# Redesigning a nanobody against a Rhizobium DUF982 protein

The target is a DUF982 domain-containing protein from Rhizobium: MRIYAVRCDCFVSFTEEASDMDTRWRNVVLIACKRTASMQAIATTQQALHCLLTHWPIAEGAAYMRALQICEGVEAKRALADEAEAAFRDACDEAHITYDVVMPSGVVGA

The starting nanobody, numbered sequentially rather than by an antibody scheme: QVQLQESGGGLVQAGGSLRLSCTTSGLTSSIVVLSWFRQAPGEEREFVGAIDLLGDDTDYADSVKGRFTISRDNAKNTFYLQMNSLKTEDTAVYYCAALVERSGRSGSFSLYWGQGTQVTVSS

Folding the sequences together gives this model.
């Protein structure tokens, strides 16, 4: 088992939504960062791609590769943001990354 | 239109060295991350290492740490994977992958892959 900390300083340049289908997930996935003992919010496919390509704690895995492929597909309009969110959570499970799933701003009863 | 082309693969004896190149073309915007992956026959593709150009940082898989180094040519859009102390288990097709900021919107990225170059390490 690799003992890598996930770096919590994933790309923070997201300032505005690009489009609802291309960039924003239904939920926010909060991943634990062991290096800073804090949680990092992943709310877009772009943030997920950056995390998967920088300091991800494992080098191989079917769920890891699937997450890369699905996230790439969202940018190419071959996949939905919901699919990328699900694939990213599967990659977290595979890598034994602790995460929590939270609904953003005011989605009550969903 | 972004294209990545790997080169420099070949046959090398165990303990030897090899340098791979990834030449980028067709870029209209910045590379955010340049990564190297590899795939041995019958196996899943695996991460080898990456240079994060926004975070100014590098990362390597445990299996290659200390032996492989990623670098960039200041004068060209070319990235290198320097592979030292090669082992037979390093035999694979090596791919570069680039995460590129899409023109026109901050925070929108596309991931591109090269076609791969074969590295064979003989004992």
């Amino acid at each position: 088992m690799r003992i890598y900390a996930v770096r919590c300083d994933c790309f923070v340049s997201f300032t505005e939504e690009a489009s609802d289908m291309d960039t924003r997930w239904r939920n926010v996935v909060l991943i634990a960062c062991k290096r800073t003992a804090s949680m990092q919010a992943i709310a877009t496919t772009q943030q997920a791609l950056h995390c998967l390509l920088t300091h991800w704690p494992i080098a191989e895995g079917a769920a890891y590769m699937r997450a890369l492929q699905i996230c790439e597909g969202v940018e190419a309009k071959r996949a939905l943001a919901d699919e990328a969110e699900a694939a990213f959570r599967d990659a977290c499970d595979e890598a034994h990354i602790t995460y929590d799933v939270v609904m953003p701003s005011g989605v009550v009863g969903a | 239109q972004v294209q990545l082309q790997e080169s420099g693969g070949g046959l090398v004896q165990a303990g030897g060295s090899l340098r791979l190149s990834c030449t980028t073309s067709g870029l209209t915007s910045s590379i955010v991350v340049l990564s190297w992956f590899r795939q041995a026959p019958g196996e899943e593709r695996e991460f080898v290492g990456a240079i994060d150009l926004l975070g100014d940082d590098t990362d390597y898989a445990d299996s290659v740490k200390g032996r492989f180094t990623i670098s960039r040519d200041n004068a060209k859009n070319t990235f290198y994977l320097q592979m030292n102390s090669l082992k037979t288990e390093d035999t694979a097709v090596y791919y570069c992958a680039a995460l590129v900021e899409r023109s026109g919107r901050s925070g929108s990225f596309s991931l591109y892959w090269g076609q791969g170059t074969q590295v064979t390490v003989s004992s």

All structures and binding effects described here are computed, and none has been measured.

## R to Q at position 102

This change is predicted to be beneficial. In the binder's CDR3 loop, R102 forms a salt bridge with target E75 and a hydrogen bond to its backbone, whereas Q102 has no lasting contact. The nanobody shifts, however, and its W113 gains a hydrogen bond to target E72, so the benefit may come from the new placement. The mutant becomes the baseline.

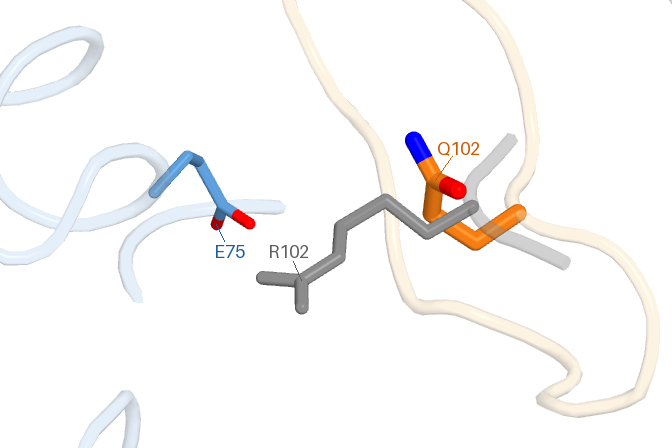
R to Q at position 102 near target E75, with the old side chain gray, the new one orange and target residues blue. Here and below, any dashes link polar atoms that lie close in one sampled model; only those that persist from model to model count as bonds in the text.

## V to A at position 33, F to K at 109, L to F at 111

The modelled interaction gets stronger, and all three changes are kept. Binder L111 rested against target E72 alone, while the larger F111 also reaches the hydrophobic target residues L49 and L53. Binder K109 lies against target Q46, as F109 did, and adds a hydrogen bond through its backbone.

The smaller A33 largely lets go of target T54. As the pose shifts, binder A50 meets T54 and binder S35 bonds to the backbone of target L53, though binder D59 loses its hold on target H55. Fuller hydrophobic packing plausibly helps, but this mutant cannot separate the three effects.

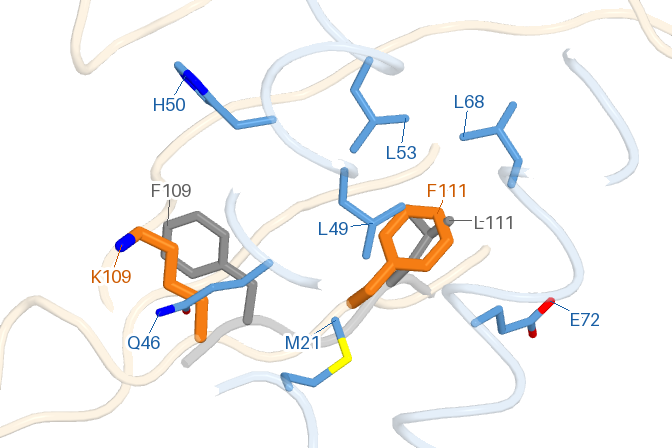
L to F at position 111 and F to K at 109, with target Q46, L49, L53 and E72.

## V to I at position 32, D to N at 59, S to P at 103

Predicted binding is improved. Where binder D59 only grazed the target, the uncharged N59 hydrogen-bonds to the backbone of target T54. Binder position 32 stays at the fringe, and 103 has no stable contact before or after. Elsewhere, binder Q102 bonds to target S19 and binder L99 regains contact with target L53, while K109 leaves target Q46. No single change can take the credit, and all three enter the baseline.

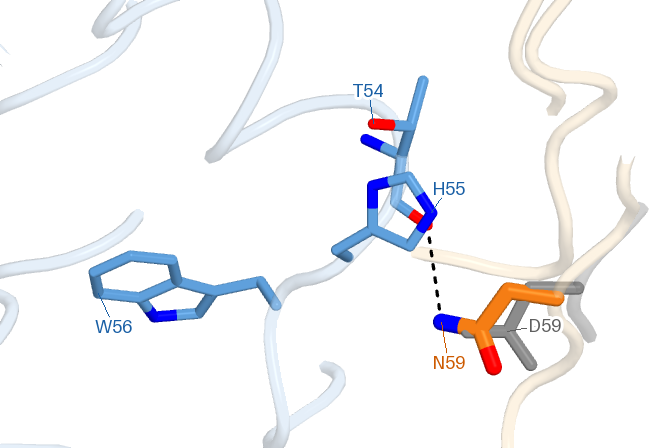
D to N at position 59, with target T54, H55 and W56.

## N to Y at position 59, G to E at 104, S to K at 110

Together these changes are expected to reduce affinity sharply, and they are dropped. In the baseline, N59 bonds to the backbone of target T54, S110 bonds to target E75 through both backbone and side chain, and G104 has no regular partner. The mutant cannot be placed reliably on the target, so crowding by the larger side chains is only a guess.

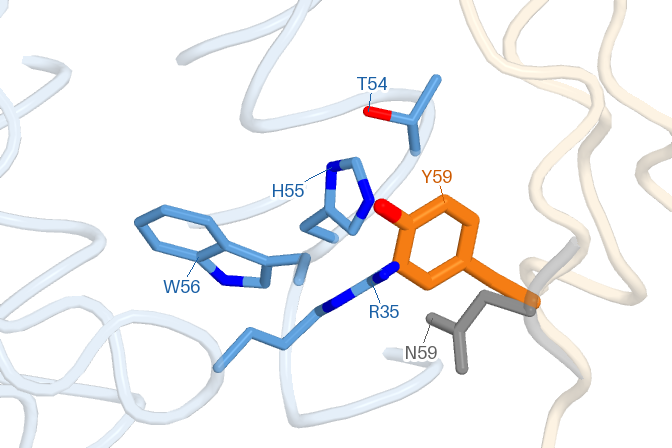
N to Y at position 59, overlaid on the baseline pose with target R35, T54, H55 and W56.

## D to P at position 57, L to R at 99, F to W at 111

This mutant is predicted to be strongly deleterious and is set aside. No trustworthy bound structure emerges, so any explanation rests on the old contacts. Proline cannot reproduce binder D57's salt bridge to target R35 or its hydrogen bond to target H55. Binder L99 and F111 both cover target L49 and L53, where arginine would bring a charge and tryptophan may be too bulky.

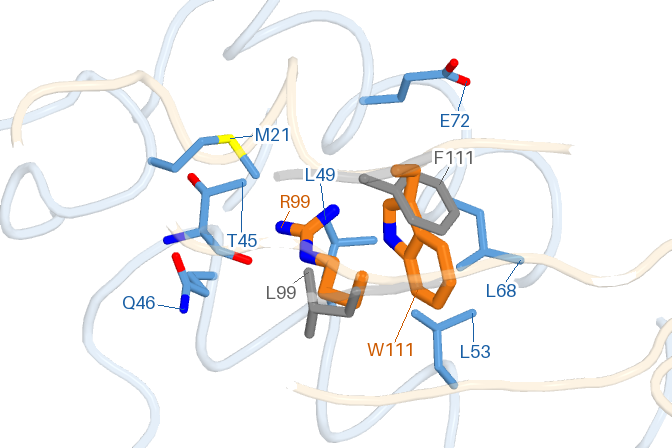
F to W at position 111 and L to R at 99, overlaid on the baseline pose with target L49, L53 and E72.

## F to L at position 111

The modelled interaction gets weaker, so F111 stays. Leucine still touches target L49, L53 and E72, but the backbones of binder residues 110 and 111 lose their hydrogen bonds to target E75, and Q102 leaves target S19. The aromatic ring seems to hold CDR3 where those bonds can form.

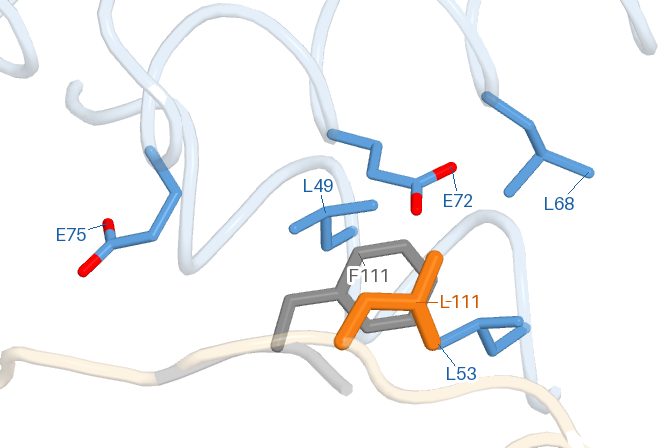
F to L at position 111, with target L49, L53, E72 and E75.

## G to H at position 104

Predicted binding is essentially unchanged. Glycine has no lasting contact, and histidine merely brushes target E17, suggesting spare room here. Binder D52's packing against target H55 and Q102's hydrogen bond to target S19 disappear at little apparent cost. The baseline keeps G104.

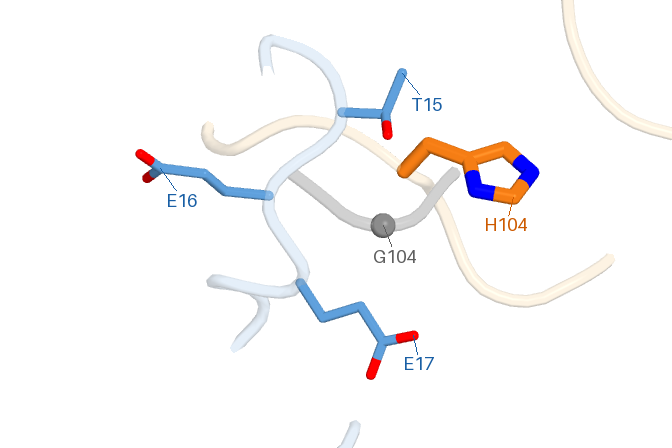
G to H at position 104, with target T15, E16 and E17.

## Q to R at position 102, K to Y at 109, F to L at 111

This combination is expected to reduce affinity and is not kept. R102 trades target S19 and D22 for a salt bridge with E75. Y109 rests on target Q46 instead of E75, and L111 no longer reaches target L49. Binder residues 110 and 111 lose all their hydrogen bonds to target E75, a loss the new salt bridge apparently cannot offset.

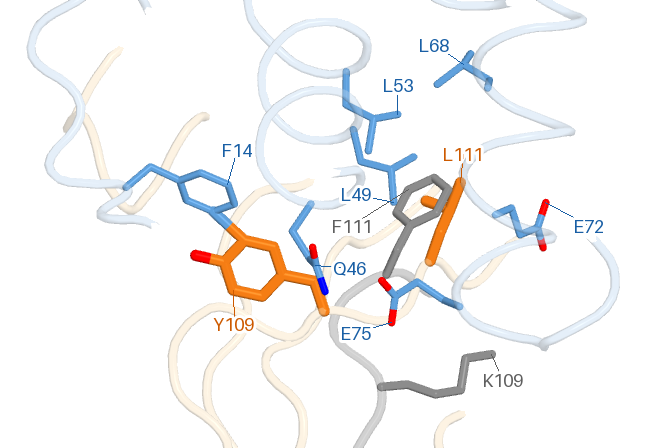
F to L at position 111 and K to Y at 109, with target Q46, L49, L53 and E75.

## K to H at position 109

Histidine is predicted to be deleterious, and K109 remains. Both side chains lie against target E75, but the mostly uncharged histidine may suit that acid less well. The effect could also be indirect: binder L99 loses target L53 and Q102 loses target S19, although the backbone of binder V100 gains a bond to target Q46.

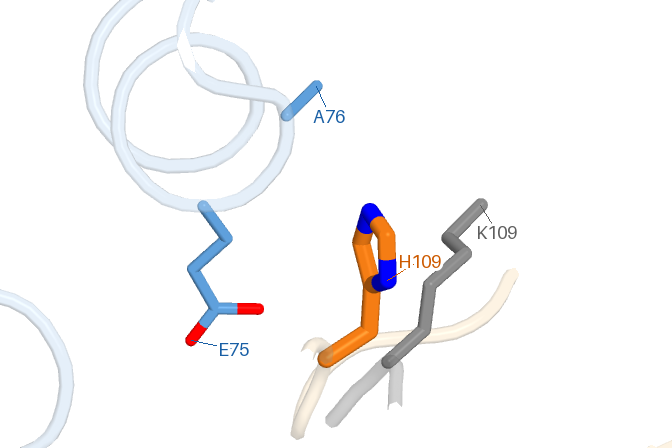
K to H at position 109, with target E75 and A76.

## L to Q at position 54, S to G at 110, F to M at 111

The modelled interaction gets much weaker, leaving the baseline as it is. Binder Q54 only skims target H50, which leucine packed against. G110 and M111 lack their predecessors' hydrogen bonds to target E75, and methionine keeps target L53 but loses L49 and E72. New contacts from binder N59 and V100 do not appear to make up for these combined losses.

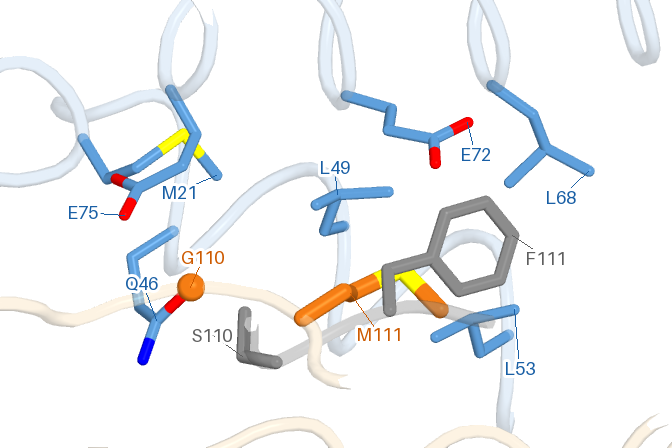
F to M at position 111 and S to G at 110, with target L49, L53, E72 and E75.

## N to S at position 59

This change is predicted to be neutral. Serine gives up asparagine's hydrogen bond to the backbone of target T54, and binder D52 and D57 each lose a contact with target H55. The T54 bond therefore looks dispensable, at least with a small, uncharged replacement. N59 is retained.

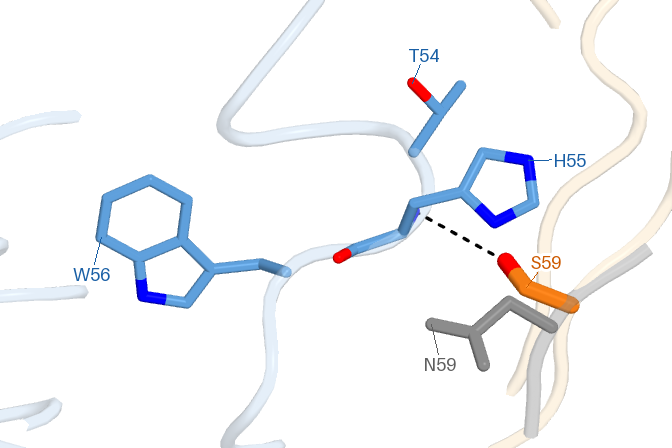
N to S at position 59, with target T54, H55 and W56.

## Q to R at position 102

Restoring arginine leaves predicted binding about the same, and Q102 stays. Glutamine bonds to target S19 and touches D22, while arginine only grazes target Q46. Those glutamine contacts seem to add little, and its advantage in the first mutant probably depended on the surrounding sequence and pose.

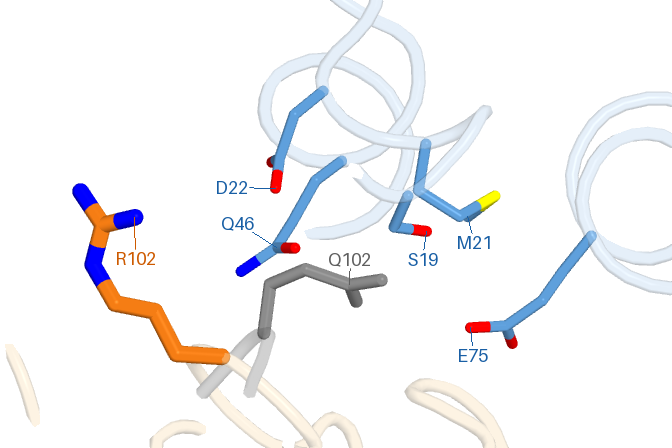
Q to R at position 102, with target S19, D22, Q46 and E75.

## N to D at position 59, Q to R at 102, F to L at 111

Predicted binding is greatly reduced, and the mutant is discarded. The nanobody shifts: D59 loses the bond to target T54, R102 leaves target S19 and D22, and L111 loses target L49. Both binder backbone bonds to target E75 also go. Since R102 alone is neutral and L111 alone costs less, the extra penalty may come from aspartate's charge or from the combination.

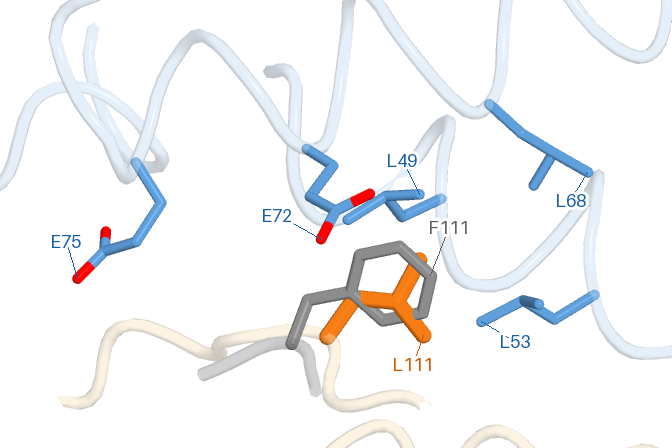
F to L at position 111, with target L49, L53, L68, E72 and E75.

## A to M at position 50, Q to T at 102, S to V at 110

A large drop in affinity is expected, so none of these changes is adopted. The bound arrangement is too uncertain to show new contacts. Binder A50 sits against target T54, where methionine may not fit, and valine lacks the hydroxyl that S110 offers target E75. Threonine might miss target S19, although arginine loses that contact harmlessly.

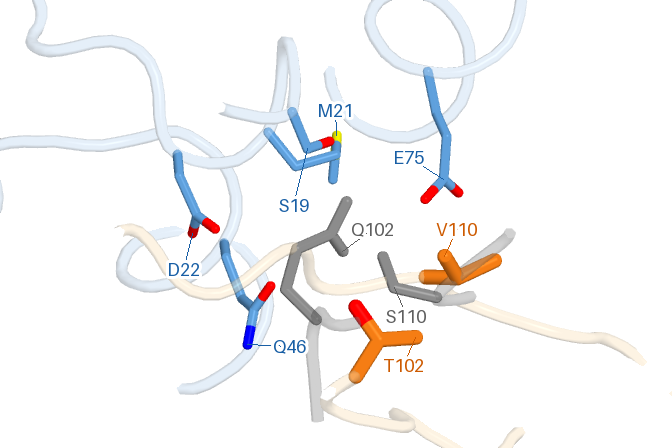
Q to T at position 102 and S to V at 110, overlaid on the baseline pose with target S19, D22 and E75.

## I to V at position 32, A to V at 33, Q to R at 102

These reversions are predicted to be highly deleterious, and the baseline stands. Binder V32 remains peripheral, and R102 touches target S19 without the hydrogen bond. V33 presses against target T54, while binder A50 loses that contact and S35 loses its bond to target L53. Both contacts first appeared alongside A33, so valine may prop the surfaces apart, though it is never tested alone.

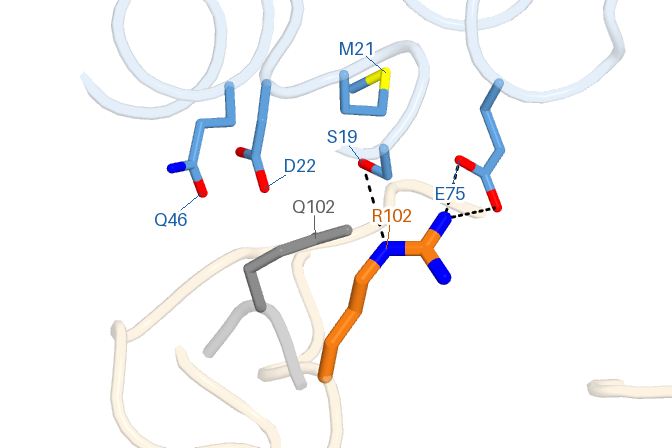
Q to R at position 102, with target S19, M21 and D22.

## I to V at position 32, Q to R at 102, K to Y at 109

Here the modelled interaction gets far weaker, and the changes are left behind. R102 swaps target S19 and D22 for salt bridges with D20 and E75, and residue 109 moves from target E75 to Q46. Binder S110 loses both bonds to target E75, a plausible cost, and binder D57 nears the like-charged target D9. Both reversions to V32 occur in poor mutants, but isoleucine's faint contacts do not explain why it would matter.

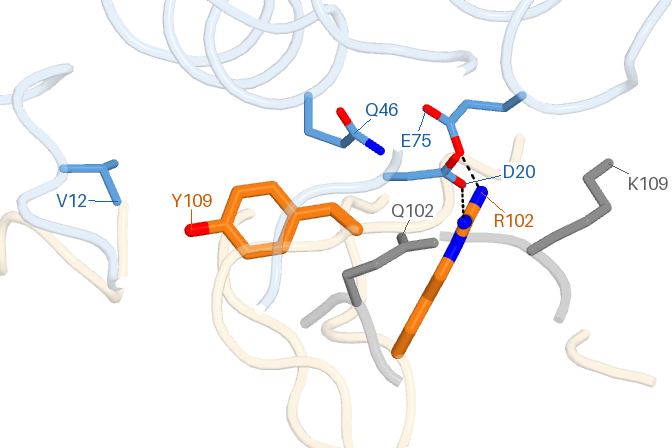
Q to R at position 102 and K to Y at 109, with the baseline overlaid on the mutant's pose near target D20, Q46 and E75.

## E to D at position 101

Affinity is expected to stay about level. Glutamate has no persistent target contact, and the shorter aspartate keeps its charge while just brushing target Q46. Binder L99 slips off target L53 without an evident penalty. E101 stays in the baseline.

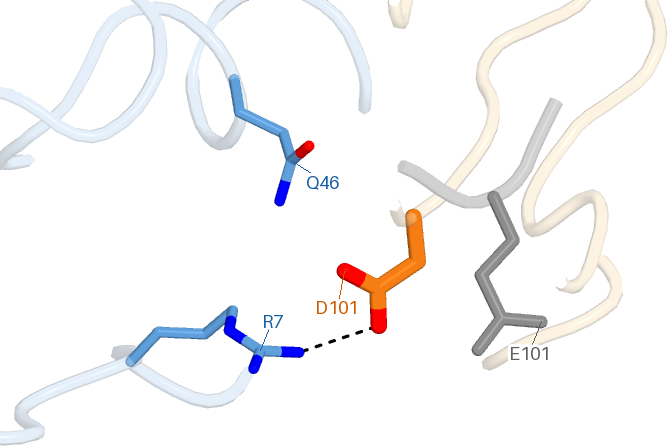
E to D at position 101, with target R7 and Q46.

## A to H at position 33, L to Y at 54, V to L at 100

Predicted binding is severely reduced, and the mutant is not carried forward. In the baseline, A33 lies close to target H50 and T54, L54 rests on target H50, and V100 grazes target Q46. All three replacements are larger and may crowd this helix, but there is no dependable model of the complex to confirm it.

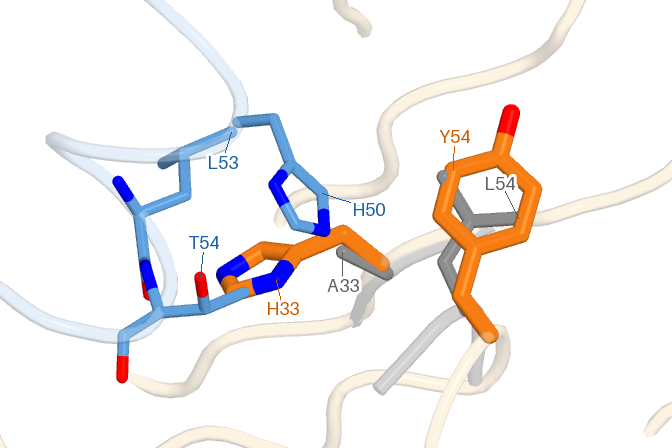
A to H at position 33 and L to Y at 54, overlaid on the baseline pose with target H50, L53 and T54.

## The resulting design

The best design is the third mutant, which differs from the start at I32, A33, N59, Q102, P103, K109 and F111. Its predicted binding is much improved, and its interface is modelled with confidence.

Its sequence: QVQLQESGGGLVQAGGSLRLSCTTSGLTSSIIALSWFRQAPGEEREFVGAIDLLGDDTNYADSVKGRFTISRDNAKNTFYLQMNSLKTEDTAVYYCAALVEQPGRSGSKSFYWGQGTQVTVSS

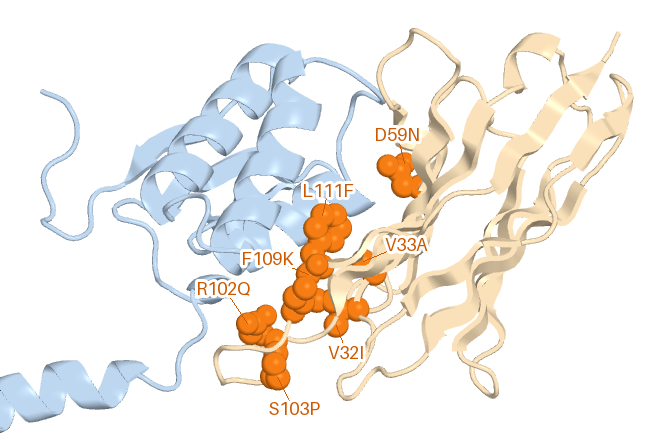
The whole final complex, with the target pale blue, the binder pale orange and side chains that differ from the start as orange spheres.

## What this target wants from a binder

The predictions favor hydrophobic cover for target L49 and L53, supplied by binder L99 and F111, with phenylalanine preferred over leucine at 111. Beside this patch, they favor hydrogen bonds to target E75 from binder S110 and the backbone of F111, and lysine over histidine at 109. The binder's framework, never varied here, extends the interface: F37 meets target L53, Y64, M65 and L68, F47 meets target A59 and Y64, and W113 bonds to target E72.

Near target T54, the favored design has alanines at binder positions 33 and 50 and an uncharged asparagine or serine at 59. Binder D52 and D57 supply acidic partners for target H50, H55 and R35, while binder L54 rests on H50. Most of these preferences are tentative, since only position 59 is changed alone.

Binder positions 101, 102 and 104 tolerate the single changes tried in the best design. The predictions argue against combinations that add bulk at 33, 50 or 59, put a charge at 99, or replace S110. Nor do they reward extra salt bridges from position 102 when the hydrogen bonds to target E75 are lost in exchange.